Interviewer: What surface does this binder cover on its target, a bacterial DUF4399 domain-containing protein?

Designer: One made almost entirely of loops, mixing hydrophobic and charged side chains. The 80-residue minibinder lays its first helix across them, with support from the second and third. All structures and outcomes here are computed rather than measured.

Interviewer: The target sequence is MASSAWAVSATACDKTSCEFKSGVYFKGLHDNTAIDQEFTVQMVVNGMNVQQAGELVEGTGHFHILIDDAAVEQGEPVKKDATHLHFGKGQSEATLKLTPGEHTLTLQFADGHHVSYGKLWSRTVPVYVKP

The starting binder is DQYLQALNYFYNRAQTLLRSEKYRSEEEAEERLREILAEVKKYGLLEDFKEEFAKKSESLERRAGKERVAEMKAVVAGAV

Predicted starting complex, target first:
Amino acid sequence: MASSAWAVSATACDKTSCEFKSGVYFKGLHDNTAIDQEFTVQMVVNGMNVQQAGELVEGTGHFHILIDDAAVEQGEPVKKDATHLHFGKGQSEATLKLTPGEHTLTLQFADGHHVSYGKLWSRTVPVYVKP
Amino acid sequence: DQYLQALNYFYNRAQTLLRSEKYRSEEEAEERLREILAEVKKYGLLEDFKEEFAKKSESLERRAGKERVAEMKAVVAGAV
Repeated sequence: MASSAWAVSATACDKTSCEFKSGVYFKGLHDNTAIDQEFTVQMVVNGMNVQQAGELVEGTGHFHILIDDAAVEQGEPVKKDATHLHFGKGQSEATLKLTPGEHTLTLQFADGHHVSYGKLWSRTVPVYVKP
Repeated sequence: DQYLQALNYFYNRAQTLLRSEKYRSEEEAEERLREILAEVKKYGLLEDFKEEFAKKSESLERRAGKERVAEMKAVVAGAV
């Protein structure tokens, strides 16, 4: 395993040329994919590390999935309810149950106090849930 | 845009530091902030970061307190 040479995450950034890999995404889930009402997603972050909620630790956070809602503004808390799912034990996999039809899934990264890192640390994917 | 993502990444780290109760003294928190700023400088982002931090200072005051933010604004503004 190439543990320490796996990737160069950052180099010096020129305003016209910058190589800095960061962000979040659902692994293997594309816009407008037809999915089953119950399905499992994998959640990935680059540039930060996943850590369970609780203590505020720089460069770390955990995932939230927002069903049919938009990314949360940087610095605002992410609410927790039936459509705002909270993976505060540091989970990177989730099984979702959705009603048939069109939905959006927004992956949102947040700090140990569930405060959003903002739109640049989110990804919204429209999906179609099969009857 | 990777440039904007890098700038946002460093800002989020600074914001988390300012809100953290992990550090036992203001001097410890200030030292850590200077370490972040040194890293920002190595990426060539220092002047842009200083602008971003200044623009967002009001939001930081509501979340981290006026006194701490005022002290850290001076640290950021003075970075070279």

Suppose we introduce Ile36 to Ser and Asp48 to Ser into the binder. What happens to binding?

Designer: It is expected to weaken. Ile36, on helix 2, loses a glancing contact with target Glu58, while position 48, on helix 3, has no lasting contact either way. That explains little. The starting binder remains the working design.

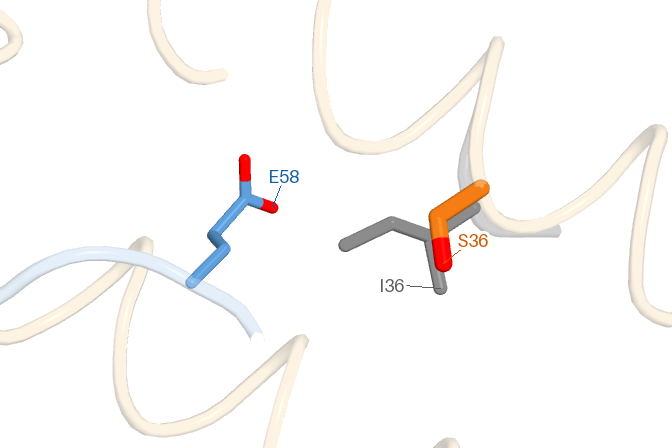
Binder Ile36 to Ser near target Glu58, with the old side chain gray, the new one orange and target residues blue. These views use one predicted model apiece and draw its polar contacts as dashes; only those that persist from model to model count as bonds in the text.

Interviewer: Could Gln5 to Met with Leu17 to Ala boost the computed affinity?

Designer: Yes, predicted binding rises greatly, and both enter the working design. On helix 1, Met5 trades hydrogen bonds to target Ser22 for packing against Ser22, Leu120 and Trp121, a largely hydrophobic patch. Ala17 rests against target Glu58, which leucine does not steadily touch, perhaps because a smaller side chain allows a closer approach. Either replacement could be responsible.

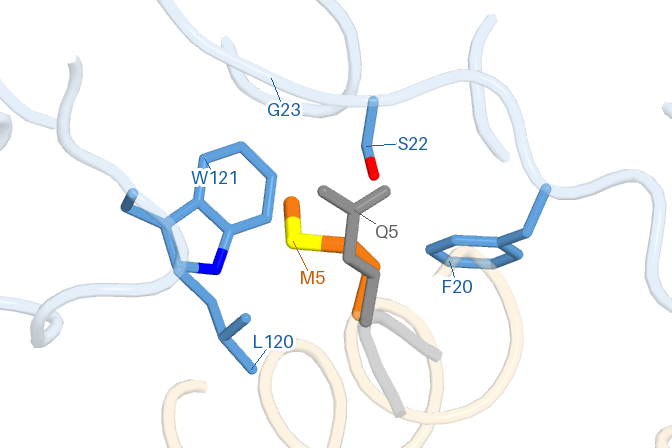
Binder Gln5 to Met beside target Ser22, Leu120 and Trp121.

Interviewer: Does Arg13 to Gln with Arg19 to Gln improve binding, or is it a liability?

Designer: It's a large predicted liability, so both arginines stay. Helix 1 loses two salt bridges, from Arg13 to target Glu58 and from Arg19 to target Asp111, plus most of Arg19's packing. Neutral glutamine presumably serves this acidic surface poorly.

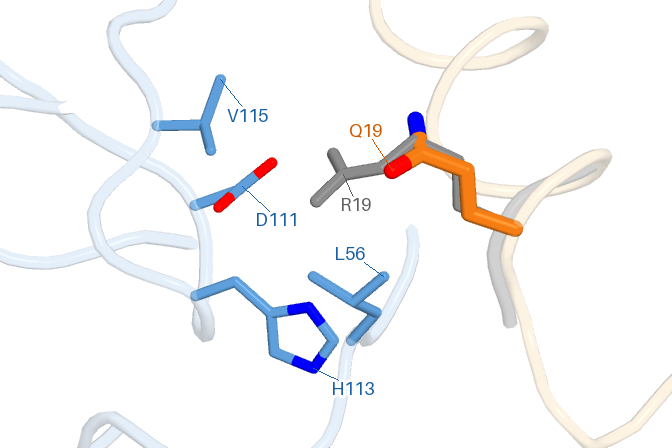
Binder Arg19 to Gln beside target Leu56, Asp111 and Val115.

Interviewer: Does Gln2 to Lys with Ser59 to His hurt binding?

Designer: Yes, it is predicted to hurt, and the variant is dropped. At the start of helix 1, Gln2 touches target Cys18 and Phe20, whereas lysine keeps only Cys18. Position 59, on helix 3, just grazes the target either way, so the lost Phe20 contact may be the cause.

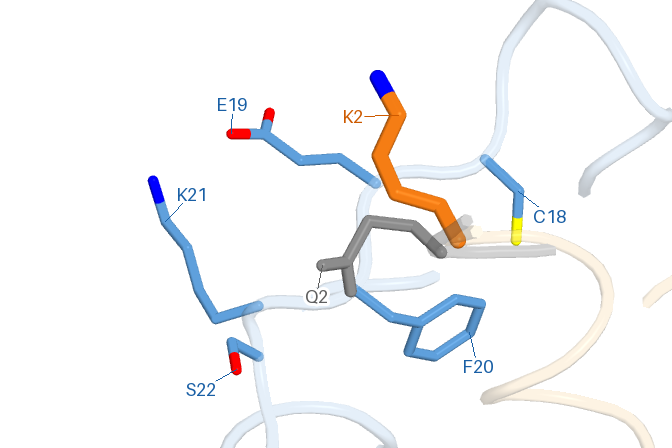
Binder Gln2 to Lys beside target Cys18 and Phe20.

Interviewer: Does Met5 to Ser with Arg19 to Phe make a weaker binder?

Designer: No, modelled binding is about unchanged, and neither is kept. Ser5 touches target Phe20 in place of methionine's patch, and Phe19 loses the bridge to target Asp111. New hydrogen bonds from binder Glu21 to target Leu56 and His113 may compensate, or Arg13 may be the more important arginine.

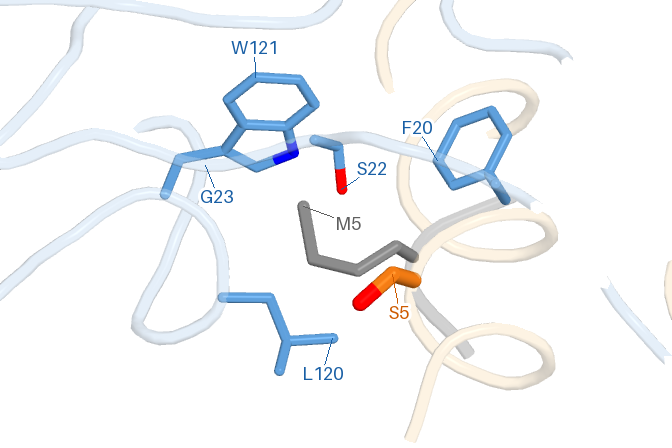
Binder Met5 to Ser beside target Phe20, Ser22, Leu120 and Trp121.

Interviewer: I only have budget for variants that improve predicted binding. Does Tyr11 to Trp with Asp48 to Phe qualify?

Designer: It doesn't; predicted binding is flat. On helix 1, tryptophan only brushes target Gln74, where tyrosine packs, while Phe48 gains contact with target Lys15. These may offset each other, and the working design stands.

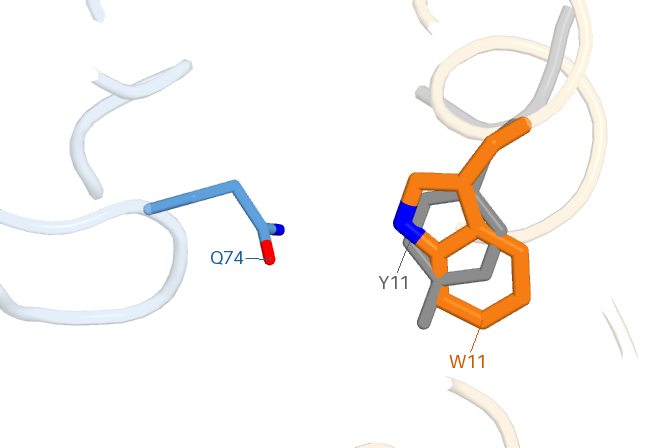
Binder Tyr11 to Trp beside target Gln74.

Interviewer: Suppose Ala17 to His and Leu45 to Ile go in. What happens?

Designer: Modelled binding weakens sharply, so both are left out. His17 barely reaches target Glu58, where alanine sits snugly, while Ile45, on helix 3, makes fuller contact with target Cys13. I infer that bulk at position 17 is the likelier problem.

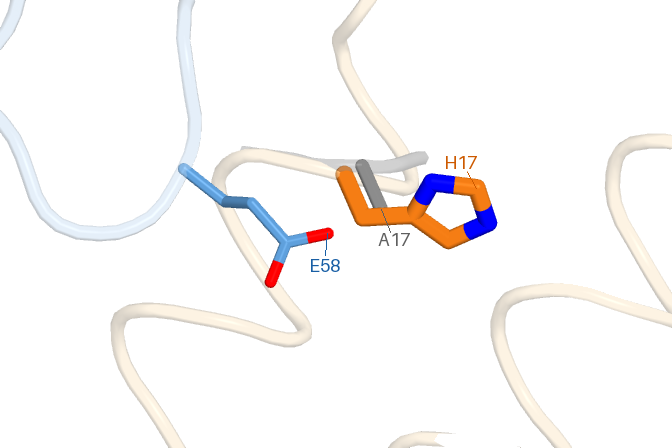
Binder Ala17 to His beside target Glu58.

Interviewer: Could Met5 to Gln with Phe10 to Leu boost the computed affinity?

Designer: No, it is expected to stay level, and neither is adopted. Gln5 hydrogen-bonds to target Ser22 and the Leu120 backbone, plausibly making up for methionine's packing. Leu10, on helix 1, skims target Trp6, whereas phenylalanine has no stable contact.

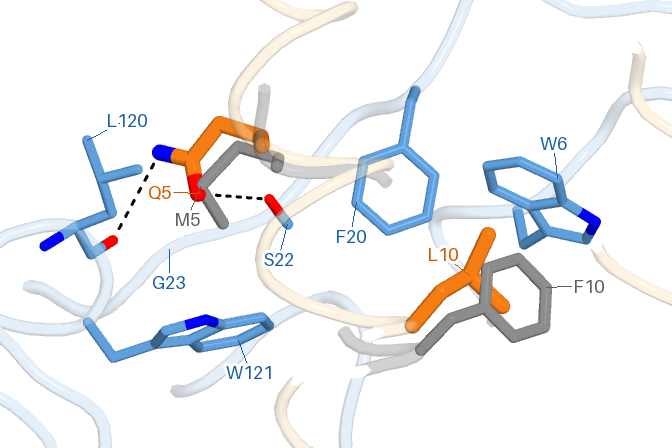
Binder Met5 to Gln and Phe10 to Leu near target Trp6, Ser22 and Leu120.

Interviewer: Is Met5 to Gln with Tyr11 to Phe an improvement or a liability?

Designer: Neither; it's predicted to be neutral, so nothing changes. Phe11 still lies against target Gln74, suggesting the hydroxyl is dispensable, and Gln5 again bonds to target Ser22 and Leu120. Glutamine's repeated tolerance hints that Ala17 drives the earlier gain, though no variant isolates it.

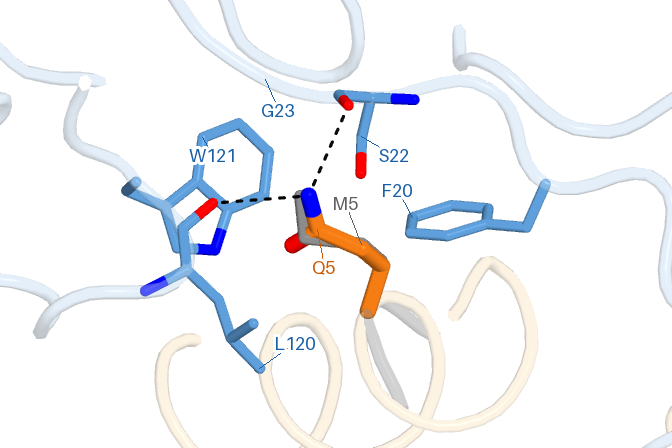
Binder Met5 to Gln beside target Phe20, Ser22 and Leu120.

Interviewer: Does Asp1 to Asn with Lys56 to Gln hurt binding?

Designer: No, it's expected to help, and both join the working design. At the binder's tip, Asn1 gains a faint contact with target Leu120. On helix 3, Gln56 loses lysine's hydrogen bond and packing with target Gln74. The contacts don't explain the gain, though removing a charge could matter.

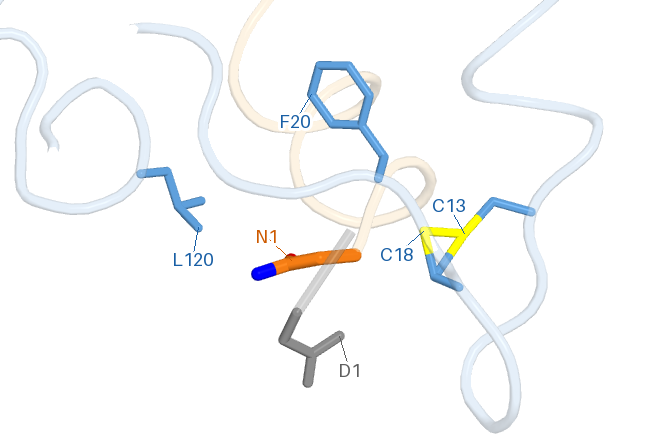
Binder Asp1 to Asn near target Cys18, Phe20 and Leu120.

Interviewer: Does Tyr3 to Leu with Arg63 to Glu make a weaker binder?

Designer: Yes, far weaker in the prediction, so it is discarded. On helix 1, leucine loses tyrosine's packing across target Cys13, Asp14 and Lys15. On helix 3, Glu63 loses arginine's hydrogen bond to the target's Gly75 backbone and loosens contact with Val115. Its negative charge may also sit badly near target Glu76.

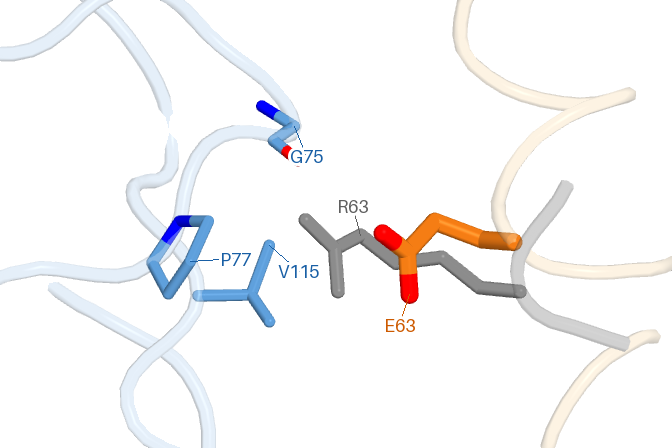
Binder Arg63 to Glu beside target Gly75, Pro77 and Val115.

Interviewer: Does Asn1 to Met with Thr16 to His earn a place in my budget?

Designer: It doesn't; computed binding goes down. Met1 grazes target Leu120 just as asparagine does. On helix 1, Thr16 fits against target Leu56, Val57 and Glu58; histidine gives up the last two for Tyr117 and a hydrogen bond to Asp111. The compact fit may be worth more than that bond.

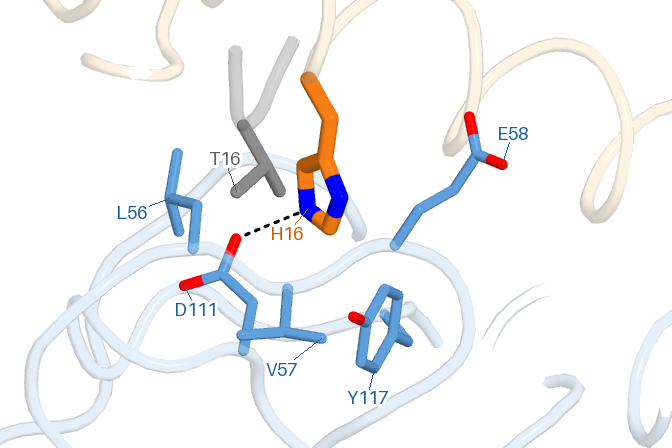
Binder Thr16 to His among target Leu56, Val57, Glu58, Asp111 and Tyr117.

Interviewer: Suppose we introduce Gln15 to Ala and Arg62 to Lys. What happens?

Designer: Binding is predicted to improve, and both are carried forward. Ala15, on helix 1, drops a slight contact with target Gln74, and Lys62, on helix 3, loses a salt bridge to target Glu76. The benefit may be indirect: binder Gln2 and Asn8 gain hydrogen bonds to target Ser22 and Gln74, respectively, and Ala17 regains a contact with target Glu58 that is missing from the previous working design.

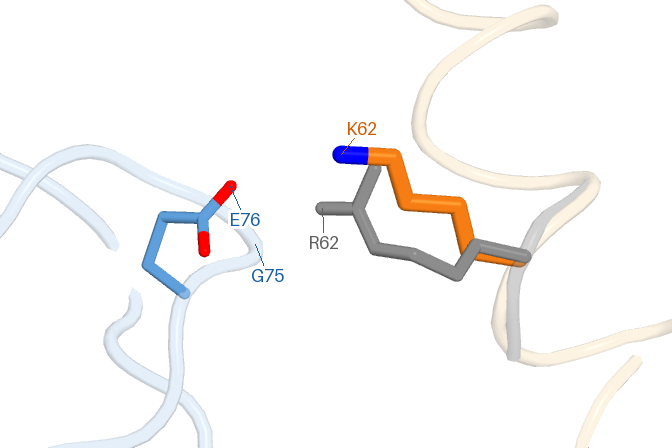
Binder Arg62 to Lys beside target Gly75 and Glu76.

Interviewer: Could Asn1 to Asp with Phe10 to Leu boost the computed affinity?

Designer: No, predicted binding drops, so both are left out. Neither position holds a steady contact before or after, though binder Gln2 loses a hydrogen bond to target Ser22. Since Leu10 appears in an earlier neutral variant, suspicion falls on the negative charge at position 1.

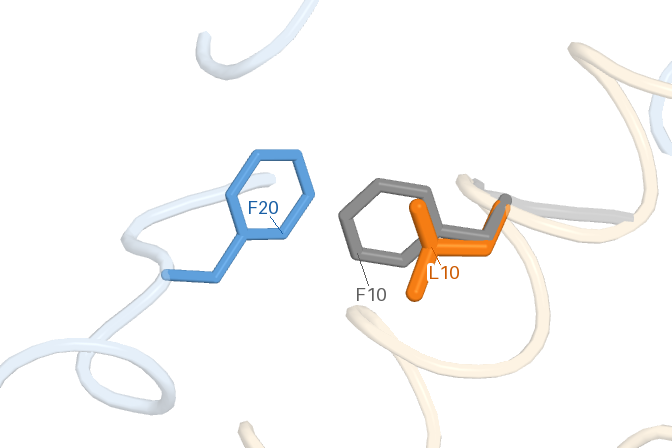
Binder Phe10 to Leu near target Phe20.

Interviewer: Does Gln2 to Asn with Asn12 to Tyr improve binding, or is it a liability?

Designer: It's a severe predicted liability and is set aside. The shorter Asn2 bonds to the target's Cys18 and Phe20 backbone instead of Ser22. Tyr12, midway along helix 1, adds contacts with target Gln74 and Tyr117, but binder Asn8 loses its bond to Gln74 and binder Tyr9 leaves target Trp121. The larger ring may displace its neighbours.

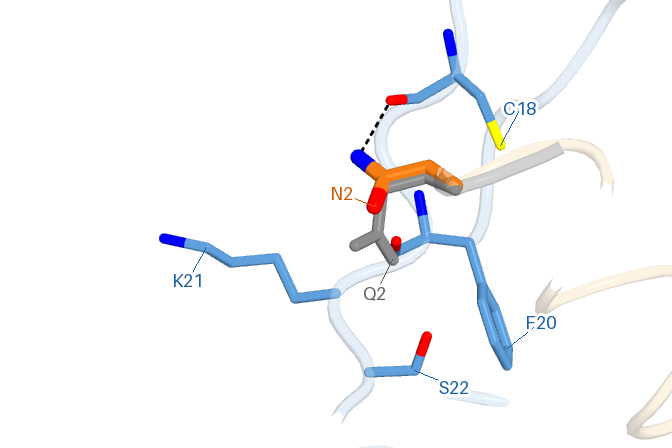
Binder Gln2 to Asn beside target Cys18, Phe20 and Ser22.

Interviewer: Does Asn8 to His with Tyr9 to Met hurt binding?

Designer: Yes, modelled binding falls, so neither is kept. On helix 1, His8 retains the hydrogen bond to target Gln74 but loses the one to Trp121. Met9 still meets target Trp121 but exchanges Trp6 and Met48 for Gly47. Losing either the bond or the broad aromatic contact could account for it.

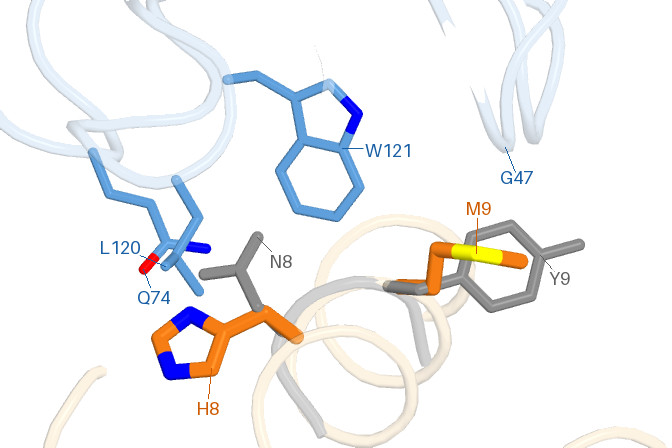
Binder Asn8 to His and Tyr9 to Met near target Gly47, Gln74 and Trp121, with the old binder laid onto the new pose.

Interviewer: Which design comes out best overall?

Designer: The one carrying Asp1 to Asn, Gln5 to Met, Gln15 to Ala, Leu17 to Ala, Lys56 to Gln and Arg62 to Lys. It is predicted to bind far better than the start, with a confidently modelled interface.

Its sequence is NQYLMALNYFYNRAATALRSEKYRSEEEAEERLREILAEVKKYGLLEDFKEEFAKQSESLEKRAGKERVAEMKAVVAGAV

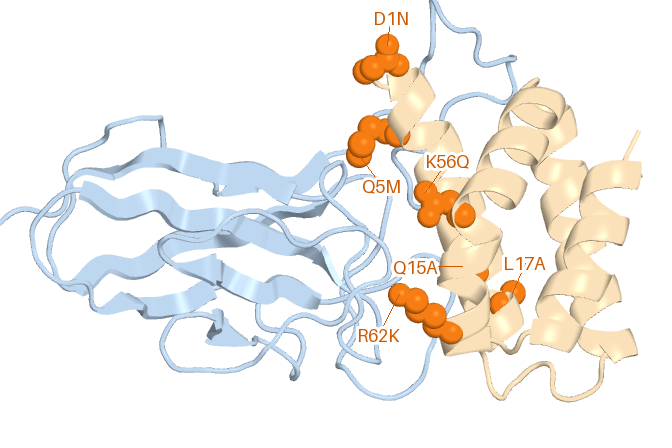
The final complex, with the target pale blue, the binder pale orange and side chains that differ from the start as orange spheres.

Interviewer: What does this target want from a binder?

Designer: The predictions favor an interface carried by helix 1, though paired replacements leave individual roles inferred. They favor aromatic Tyr3 against target Cys13 through Lys15, and Tyr9 against target Trp6, Met48 and Trp121. Binder Gln2 and Asn8 supply amides that bond to target Ser22, Gln74 and Trp121. Near target Glu58, the predictions favor compact Thr16 and Ala17 and positive Arg13, while binder Arg63 holds the target's Gly75 backbone.

Binder position 5 accepts methionine, glutamine or serine, and position 11 other aromatics. The predictions argue against bulky rings at binder positions 12, 16 and 17, negative charge at 1 and 63, and neutralizing Arg13 and Arg19 together.